Researcher: The target is DNA polymerase V, or possibly one domain of it: MPRRYEIHIAFRDSIKIAANGRRTVATVDFVAALSKYNHEFTLAEANCWIENYQHSFRDISTEEGERRTFRLYNPNNGGF

The starting nanobody is: QVQLVESGGGLVQAGGSLRLSCAASGFTSSDLRFRWYRQAPGKEREWVAAISSRTGYTYYADSVKGRFTISRDNAKNTVYLQMNSLKPEDTAVYYCNVISFDEDDDSEEYWGQGTQVTVSA

Folding the sequences together gives this model.
């Protein structure tokens, strides 16, 4: 079985923190981190994984194409 | 205020088709991430499909790839799940889920009430 927790670790490893404290992930960096764990994702597959598993990361990209940038938003868990 | 209204569930024979709808209203953000989940009796809720409002990318669980298609009508803020080649294993309550993002860097998750899909052998 593939080790799915390695994918989550690679995602966390790819998070960058801007000077204003906001957390972002560039898909190219996520793919590079995944490769270090022998997970060979395409950009499209990595984008799909982020959309499915990282619910509070919003696509903030200004460019078209598969090279995306996602930013962490604060989840509001009190609405449940 | 905020509402998610699901429709289109029902009883269908194996091999048949259904189309589910999720109409979203009352949201102030236009950046909504729509997803479909399902829950069969005695099982955990599982993700089925998603569509991103910004990229237009569509995403599917392996168990439904090639049979289900998610699509979106941006003018109506409505998302559809076209379910073809239905199997008894697809029997579940199907839930619409929305993540909204606001200008204060907050996100919020919303769930619909669910619509039953029953596929008879």
């Amino acid at each position: 079985m593939p080790r799915r927790y390695e994918i989550h670790i690679a995602f966390r490893d790819s998070i960058k923190i801007a000077a204003n404290g906001r957390r972002t992930v560039a898909t190219v960096d996520f793919v590079a981190a995944l490769s270090k764990y022998n997970h060979e994702f395409t950009l499209a597959e990595a984008n799909c994984w982020i959309e499915n598993y990282q619910h509070s990361f919003r696509d903030i990209s200004t460019e078209e194409g598969e090279r995306r940038t996602f930013r962490l938003y604060n989840p509001n868990n009190g609405g449940f | 205020q905020v509402q998610l209204v699901e429709s289109g569930g029902g009883l269908v024979q194996a091999g048949g088709s259904l189309r589910l709808s999720c109409a979203a209203s009352g949201f102030t953000s236009s950046d909504l991430r729509f997803r479909w989940y399902r829950q069969a009796p005695g099982k955990e809720r599982e993700w089925v499909a998603a569509i991103s409002s910004r990229t237009g990318y569509t995403y599917y669980a392996d168990s439904v790839k090639g049979r289900f298609t998610i699509s979106r009508d941006n003018a109506k803020n409505t998302v559809y799940l076209q379910m073809n080649s239905l199997k008894p294993e697809d029997t579940a309550v199907y839930y619409c889920n929305v993540i909204s993002f606001d200008e204060d860097d907050d996100s919020e998750e919303y769930w619909g009430q669910g619509t039953q899909v029953t596929v008879s052998a």

With residues numbered sequentially along each chain, where does it sit?

Modeller: Its CDR3 lies against the target's Ser56 to Arg58 and Tyr73 to Asn76, and reaches Arg22 and Arg71. CDR1, CDR2 and the framework meet the target helix bearing Asn47, Cys48, Glu51 and Asn52, plus nearby strand and loop residues. All structures and outcomes here are computed, with no experimental confirmation.

Researcher: The first step is Phe101Tyr + Ser107Tyr in CDR3. Phe101 rests on the target's Ser56, Phe57, Arg58 and Tyr73, while Ser107 makes backbone hydrogen bonds with Asn74 and Asn76. Does this undermine what already works?

Modeller: No, it builds on it, with a large predicted gain, and becomes the incumbent. Tyr101 hydrogen-bonds to the target's His55 backbone. Tyr107 keeps the backbone bonds, hydrogen-bonds to His55 and Ser56, and covers Tyr73 to Pro75. Rings with hydroxyls seem to suit this partly polar surface, though the credit can't be divided.

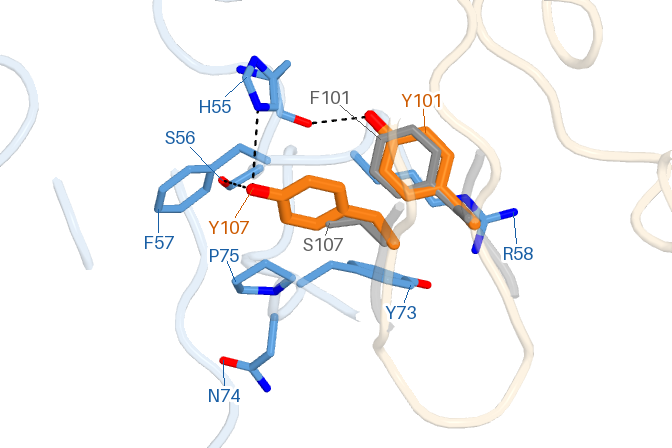
Phe101Tyr + Ser107Tyr near the target's His55, Ser56 and Tyr73, with old side chains gray, new ones orange and target residues blue. Throughout, dashed lines are the polar contacts of just the one model drawn; only those that persist from model to model count as bonds in the text.

Researcher: CDR2's Tyr57 bonds to the target's Gly65 backbone and touches Arg68. How would Tyr57Phe + Tyr101Phe change the interaction?

Modeller: It would weaken it greatly, by prediction. Both rings still touch the target, but their bonds to Gly65 and His55 vanish. The hydroxyls probably matter, though neither is isolated here.

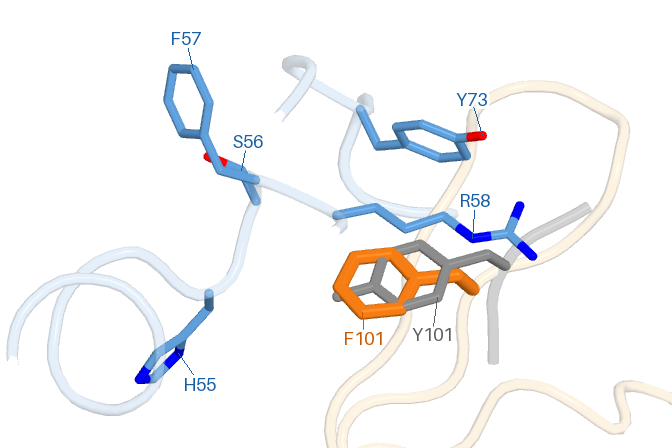
Tyr101Phe beside the target's His55, Arg58 and Tyr73.

Researcher: Tyr101 lies against the target's Arg58 and Tyr73. Tell me whether Tyr101Asp affects binding.

Modeller: It seems to: predicted binding weakens sharply. No reliable pose emerges, so I can only infer that a short acid can't replace the ring, even near an arginine.

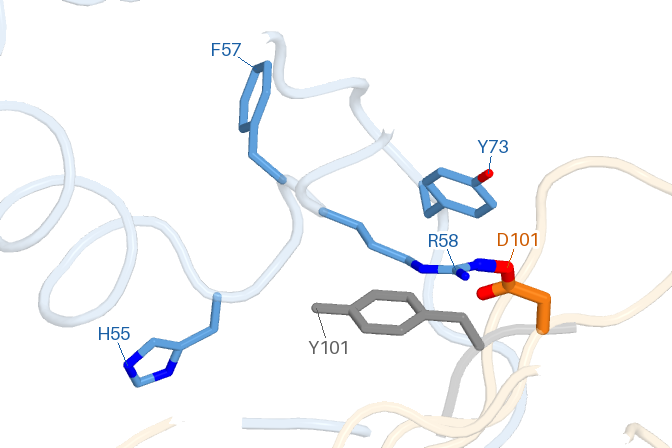
Tyr101Asp with the target's His55, Arg58 and Tyr73.

Researcher: CDR3's Asp105 forms salt bridges with the target's Arg22 and Arg71, touches Tyr73 and pairs with Asn74's backbone. Is Asp105Glu a tighter or looser binder than the incumbent?

Modeller: Tighter, as modelled, and it carries forward. Glu105 has the same partners, so the contacts don't explain the gain. Its extra methylene may let it reach the arginines more comfortably.

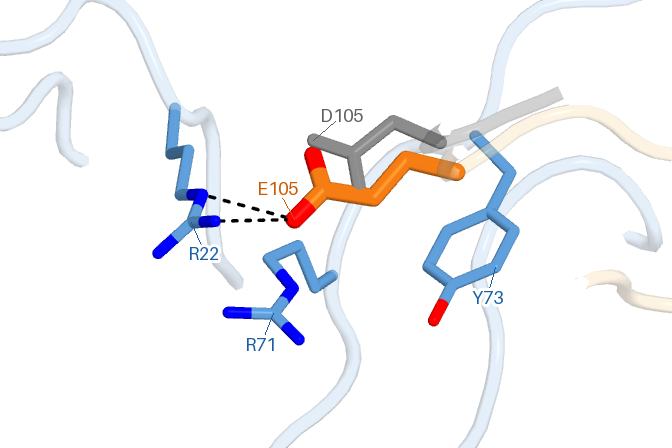
Asp105Glu beside the target's Arg22, Arg71 and Tyr73.

Researcher: Does Tyr101Asn, replacing the ring that bonds to the target's His55, undermine the incumbent?

Modeller: Yes, severely in the prediction, and its placement is uncertain. Asparagine is neutral, so missing size and reach may matter more than charge.

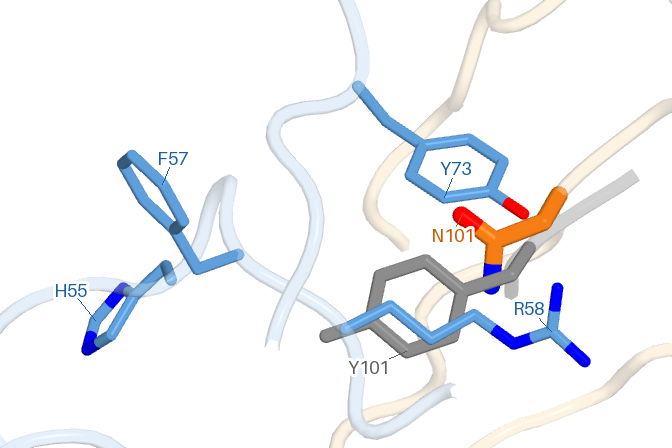
Tyr101Asn with the target's His55, Arg58 and Tyr73.

Researcher: CDR1's Arg33 makes a salt bridge with the target's Glu51, and Tyr107 spans His55, Ser56 and Tyr73 to Pro75. How would Arg33His + Tyr107Gln change things?

Modeller: Binding is expected to weaken greatly. His33 hydrogen-bonds to Glu51 without the salt bridge, and Gln107 rests only on Tyr73. Either loss could be responsible.

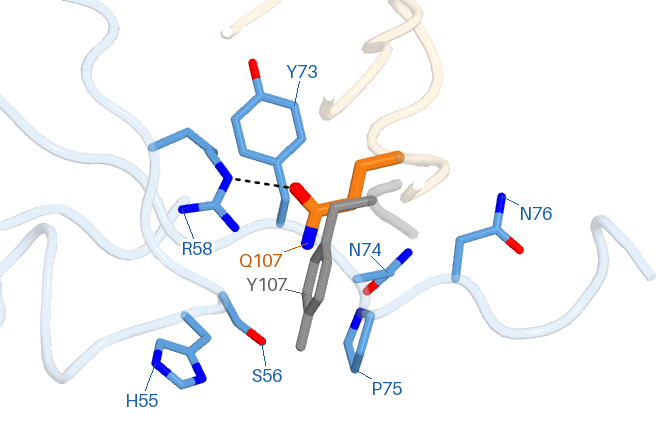
Tyr107Gln among the target's His55, Ser56, Tyr73 and Pro75.

Researcher: In CDR3, Ile99 leans on the target's His55, while Asp106 only grazes Tyr73, Asn74 and Asn76. Tell me whether Ile99Val + Asp106Gly affects binding.

Modeller: It seems to: computed binding drops steeply. Val99 has no consistent contact, and Gly106 stays peripheral. Lost packing or a floppier loop could be the cause.

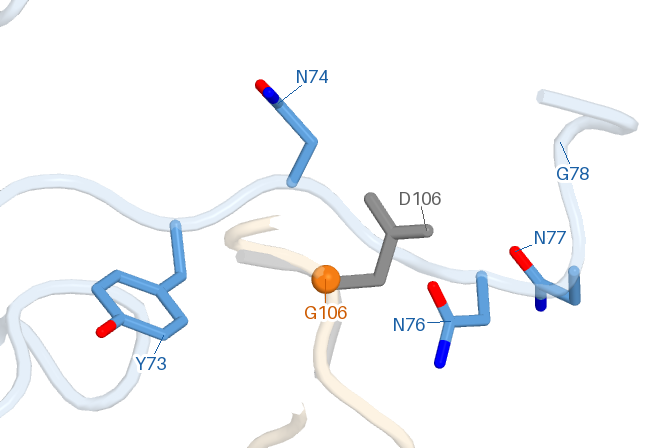
Asp106Gly near the target's Tyr73, Asn74 and Asn76.

Researcher: With Glu105 now present, Tyr101 still meets the target's His55, Arg58 and Tyr73. Is Tyr101Asp tighter or looser here?

Modeller: Far looser by prediction, again without a dependable pose. Glu105 apparently can't compensate for losing the ring.

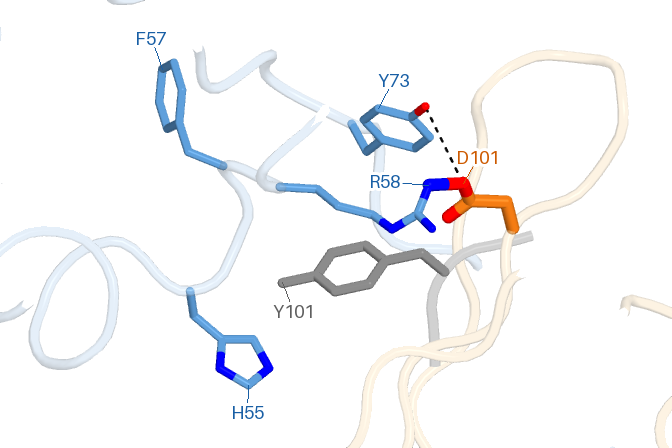
Tyr101Asp near the target's His55, Phe57, Arg58 and Tyr73.

Researcher: Does Asp106Thr, at that position skimming the target's Tyr73, Asn74 and Asn76, undermine the incumbent?

Modeller: No, predicted binding improves, and this is the new incumbent. Thr106 hardly touches the target either, but the binder's Glu108 now packs against and hydrogen-bonds to Asn76. The benefit may be indirect, with branched, uncharged threonine settling an acidic loop.

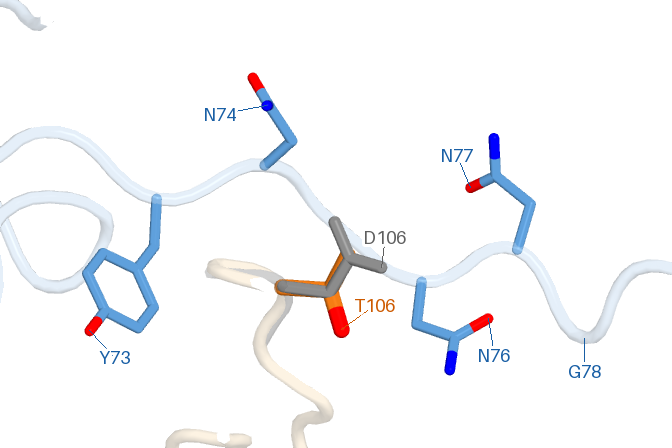
Asp106Thr near the target's Tyr73, Asn74 and Asn76.

Researcher: Arg33 pairs with the target's Glu51, and Glu105 with Arg22 and Arg71. How would Arg33Ser + Glu105Lys change the interaction?

Modeller: It would be much weaker, as modelled. Ser33 loses steady contact, and Lys105 puts positive charge beside Arg71. The binder's Arg35 picks up Glu51, apparently without making up for the broken charge pairs.

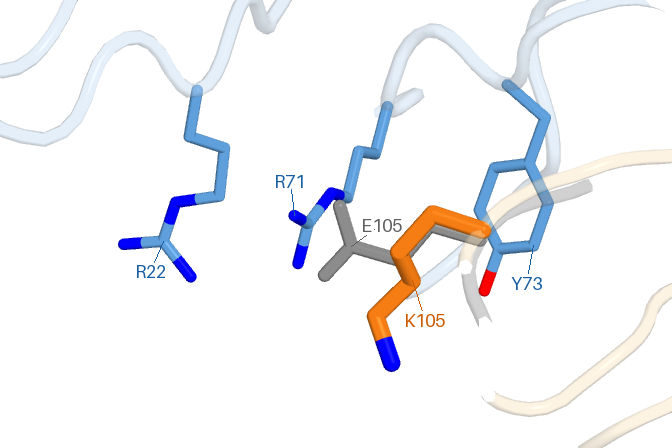
Glu105Lys beside the target's Arg22, Arg71 and Tyr73.

Researcher: Tyr107 bonds to the target's Ser56 and covers His55 and Tyr73 to Pro75. Tell me whether Tyr107Ala affects binding.

Modeller: It seems to: predicted binding falls a long way. Ala107 merely brushes that surface, and the backbone bonds to Asn74 and Asn76 go too. The ring likely both fills the site and holds the loop in place.

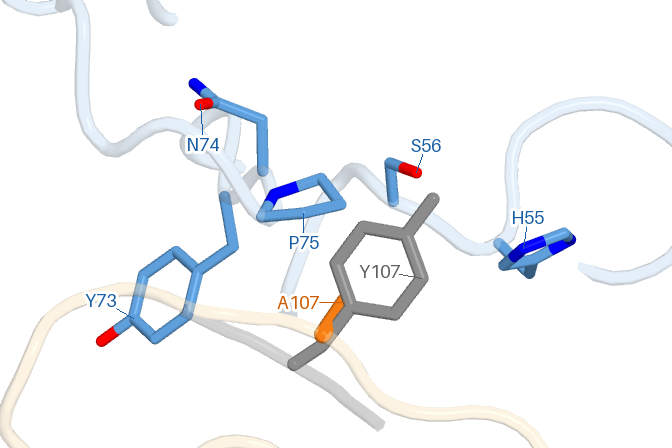
Tyr107Ala with the target's His55, Ser56 and Tyr73 to Pro75.

Researcher: Ile99 sits against the target's His55. Is Ile99Val alone tighter or looser than the incumbent?

Modeller: Looser, in the prediction. Val99 still touches His55 here, so the contacts offer no clear reason. With one methyl group less, it may fit less snugly.

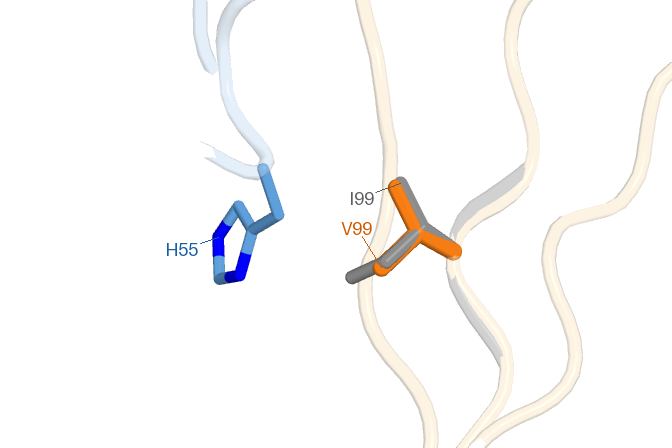
Ile99Val beside the target's His55.

Researcher: Does Tyr101His undermine what tyrosine achieves at the target's His55, Arg58 and Tyr73?

Modeller: Yes, the computed loss is large. His101 still rests on Arg58 and Tyr73 but misses the His55 backbone, and the binder's Arg54 loses its salt bridge to Asp59. A ring alone seems insufficient without the hydroxyl's reach.

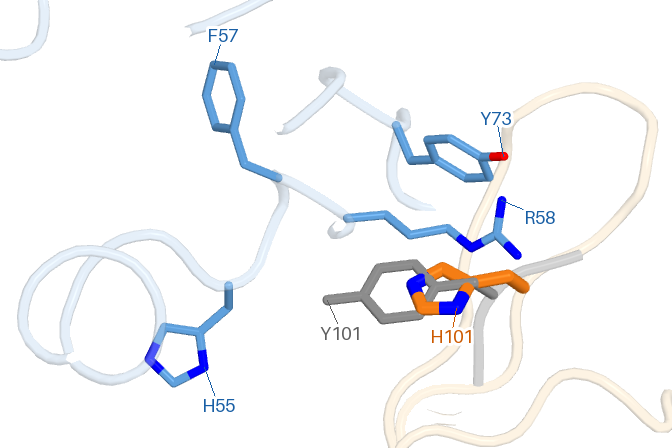
Tyr101His among the target's His55, Arg58 and Tyr73.

Researcher: CDR2's Tyr59 lies on the target's Asn47, Cys48 and Glu51, and Ile99 on His55. How would Tyr59Leu + Ile99Leu change the interaction?

Modeller: It would weaken it markedly, by prediction. Both leucines keep those partners, although Arg54's bridge to the target's Asp59 disappears. Shape may matter, but neither mutation can be singled out.

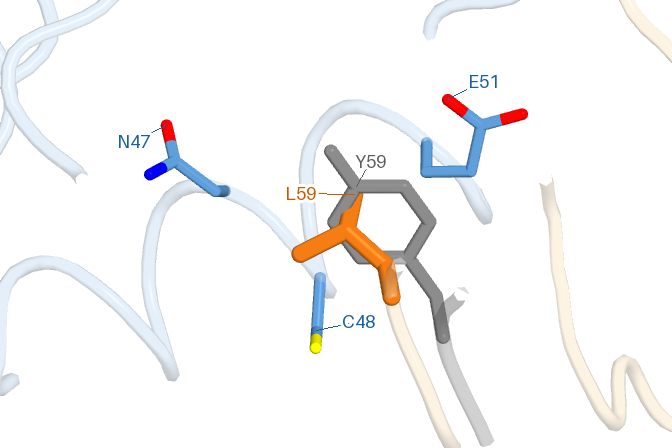
Tyr59Leu against the target's Asn47, Cys48 and Glu51.

Researcher: Arg33 holds the target's Glu51, while Thr106 hovers near Tyr73, Asn74 and Asn76. Tell me whether Arg33Gly + Thr106Leu affects binding.

Modeller: It seems to: modelled binding is far weaker. Leu106 now packs against Asn74 and Asn76, but Gly33 loses Glu51, and Arg54 loses its bonds to the target's Asp59 and Ser61. I suspect the missing arginine, though it is never changed alone.

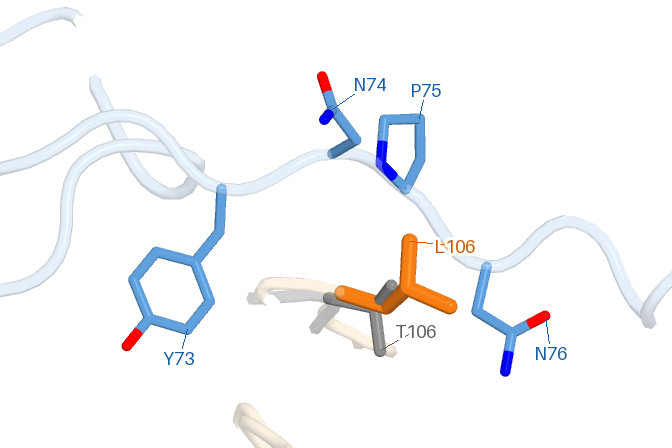
Thr106Leu near the target's Asn74, Pro75 and Asn76.

Researcher: Tyr59 covers Asn47, Cys48 and Glu51 on the target's helix. Is Tyr59Trp tighter or looser than the incumbent?

Modeller: Much looser, as predicted. Trp59 keeps Cys48 and Glu51 but loses Asn47, and the binder's Tyr107 drops its bond to Ser56. The bulkier ring may fit the helix poorly and shift the binder.

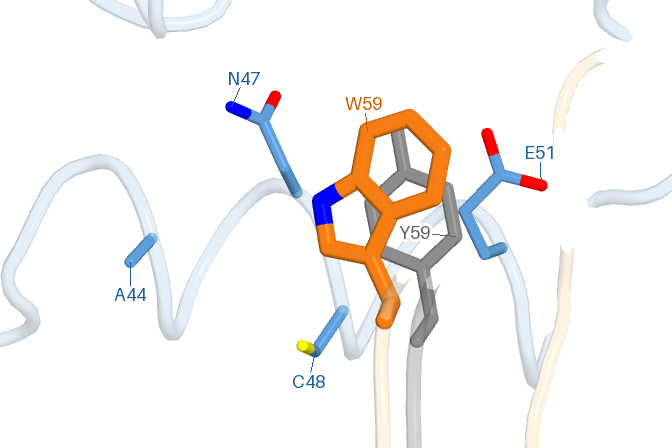
Tyr59Trp against the target's Asn47, Cys48 and Glu51.

Researcher: Which design comes out best, and what does this target want?

Modeller: The best carries Phe101Tyr + Asp105Glu + Asp106Thr + Ser107Tyr, and is predicted to bind far better than the start, with a confidently modelled interface: QVQLVESGGGLVQAGGSLRLSCAASGFTSSDLRFRWYRQAPGKEREWVAAISSRTGYTYYADSVKGRFTISRDNAKNTVYLQMNSLKPEDTAVYYCNVISYDEDETYEEYWGQGTQVTVSA

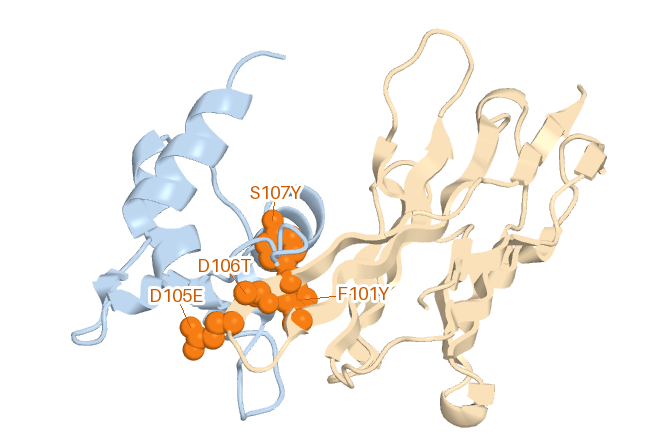
The final complex, with the target pale blue, the binder pale orange and side chains differing from the start as orange spheres.

The predictions favor tyrosines at binder positions 101 and 107, combining packing and hydrogen bonds around the target's His55, Ser56, Arg58 and Tyr73. They favor glutamate at 105 facing Arg22 and Arg71, threonine at 106, isoleucine at 99 against His55, and tyrosine at 59 on the helix. Keeping the binder's Arg33 opposite Glu51 and Tyr57 near Gly65 also looks prudent, though that evidence comes from paired mutations.

They disfavor smaller side chains at 99, 101 and 107, tryptophan at 59 and, less certainly, positive charge at 105.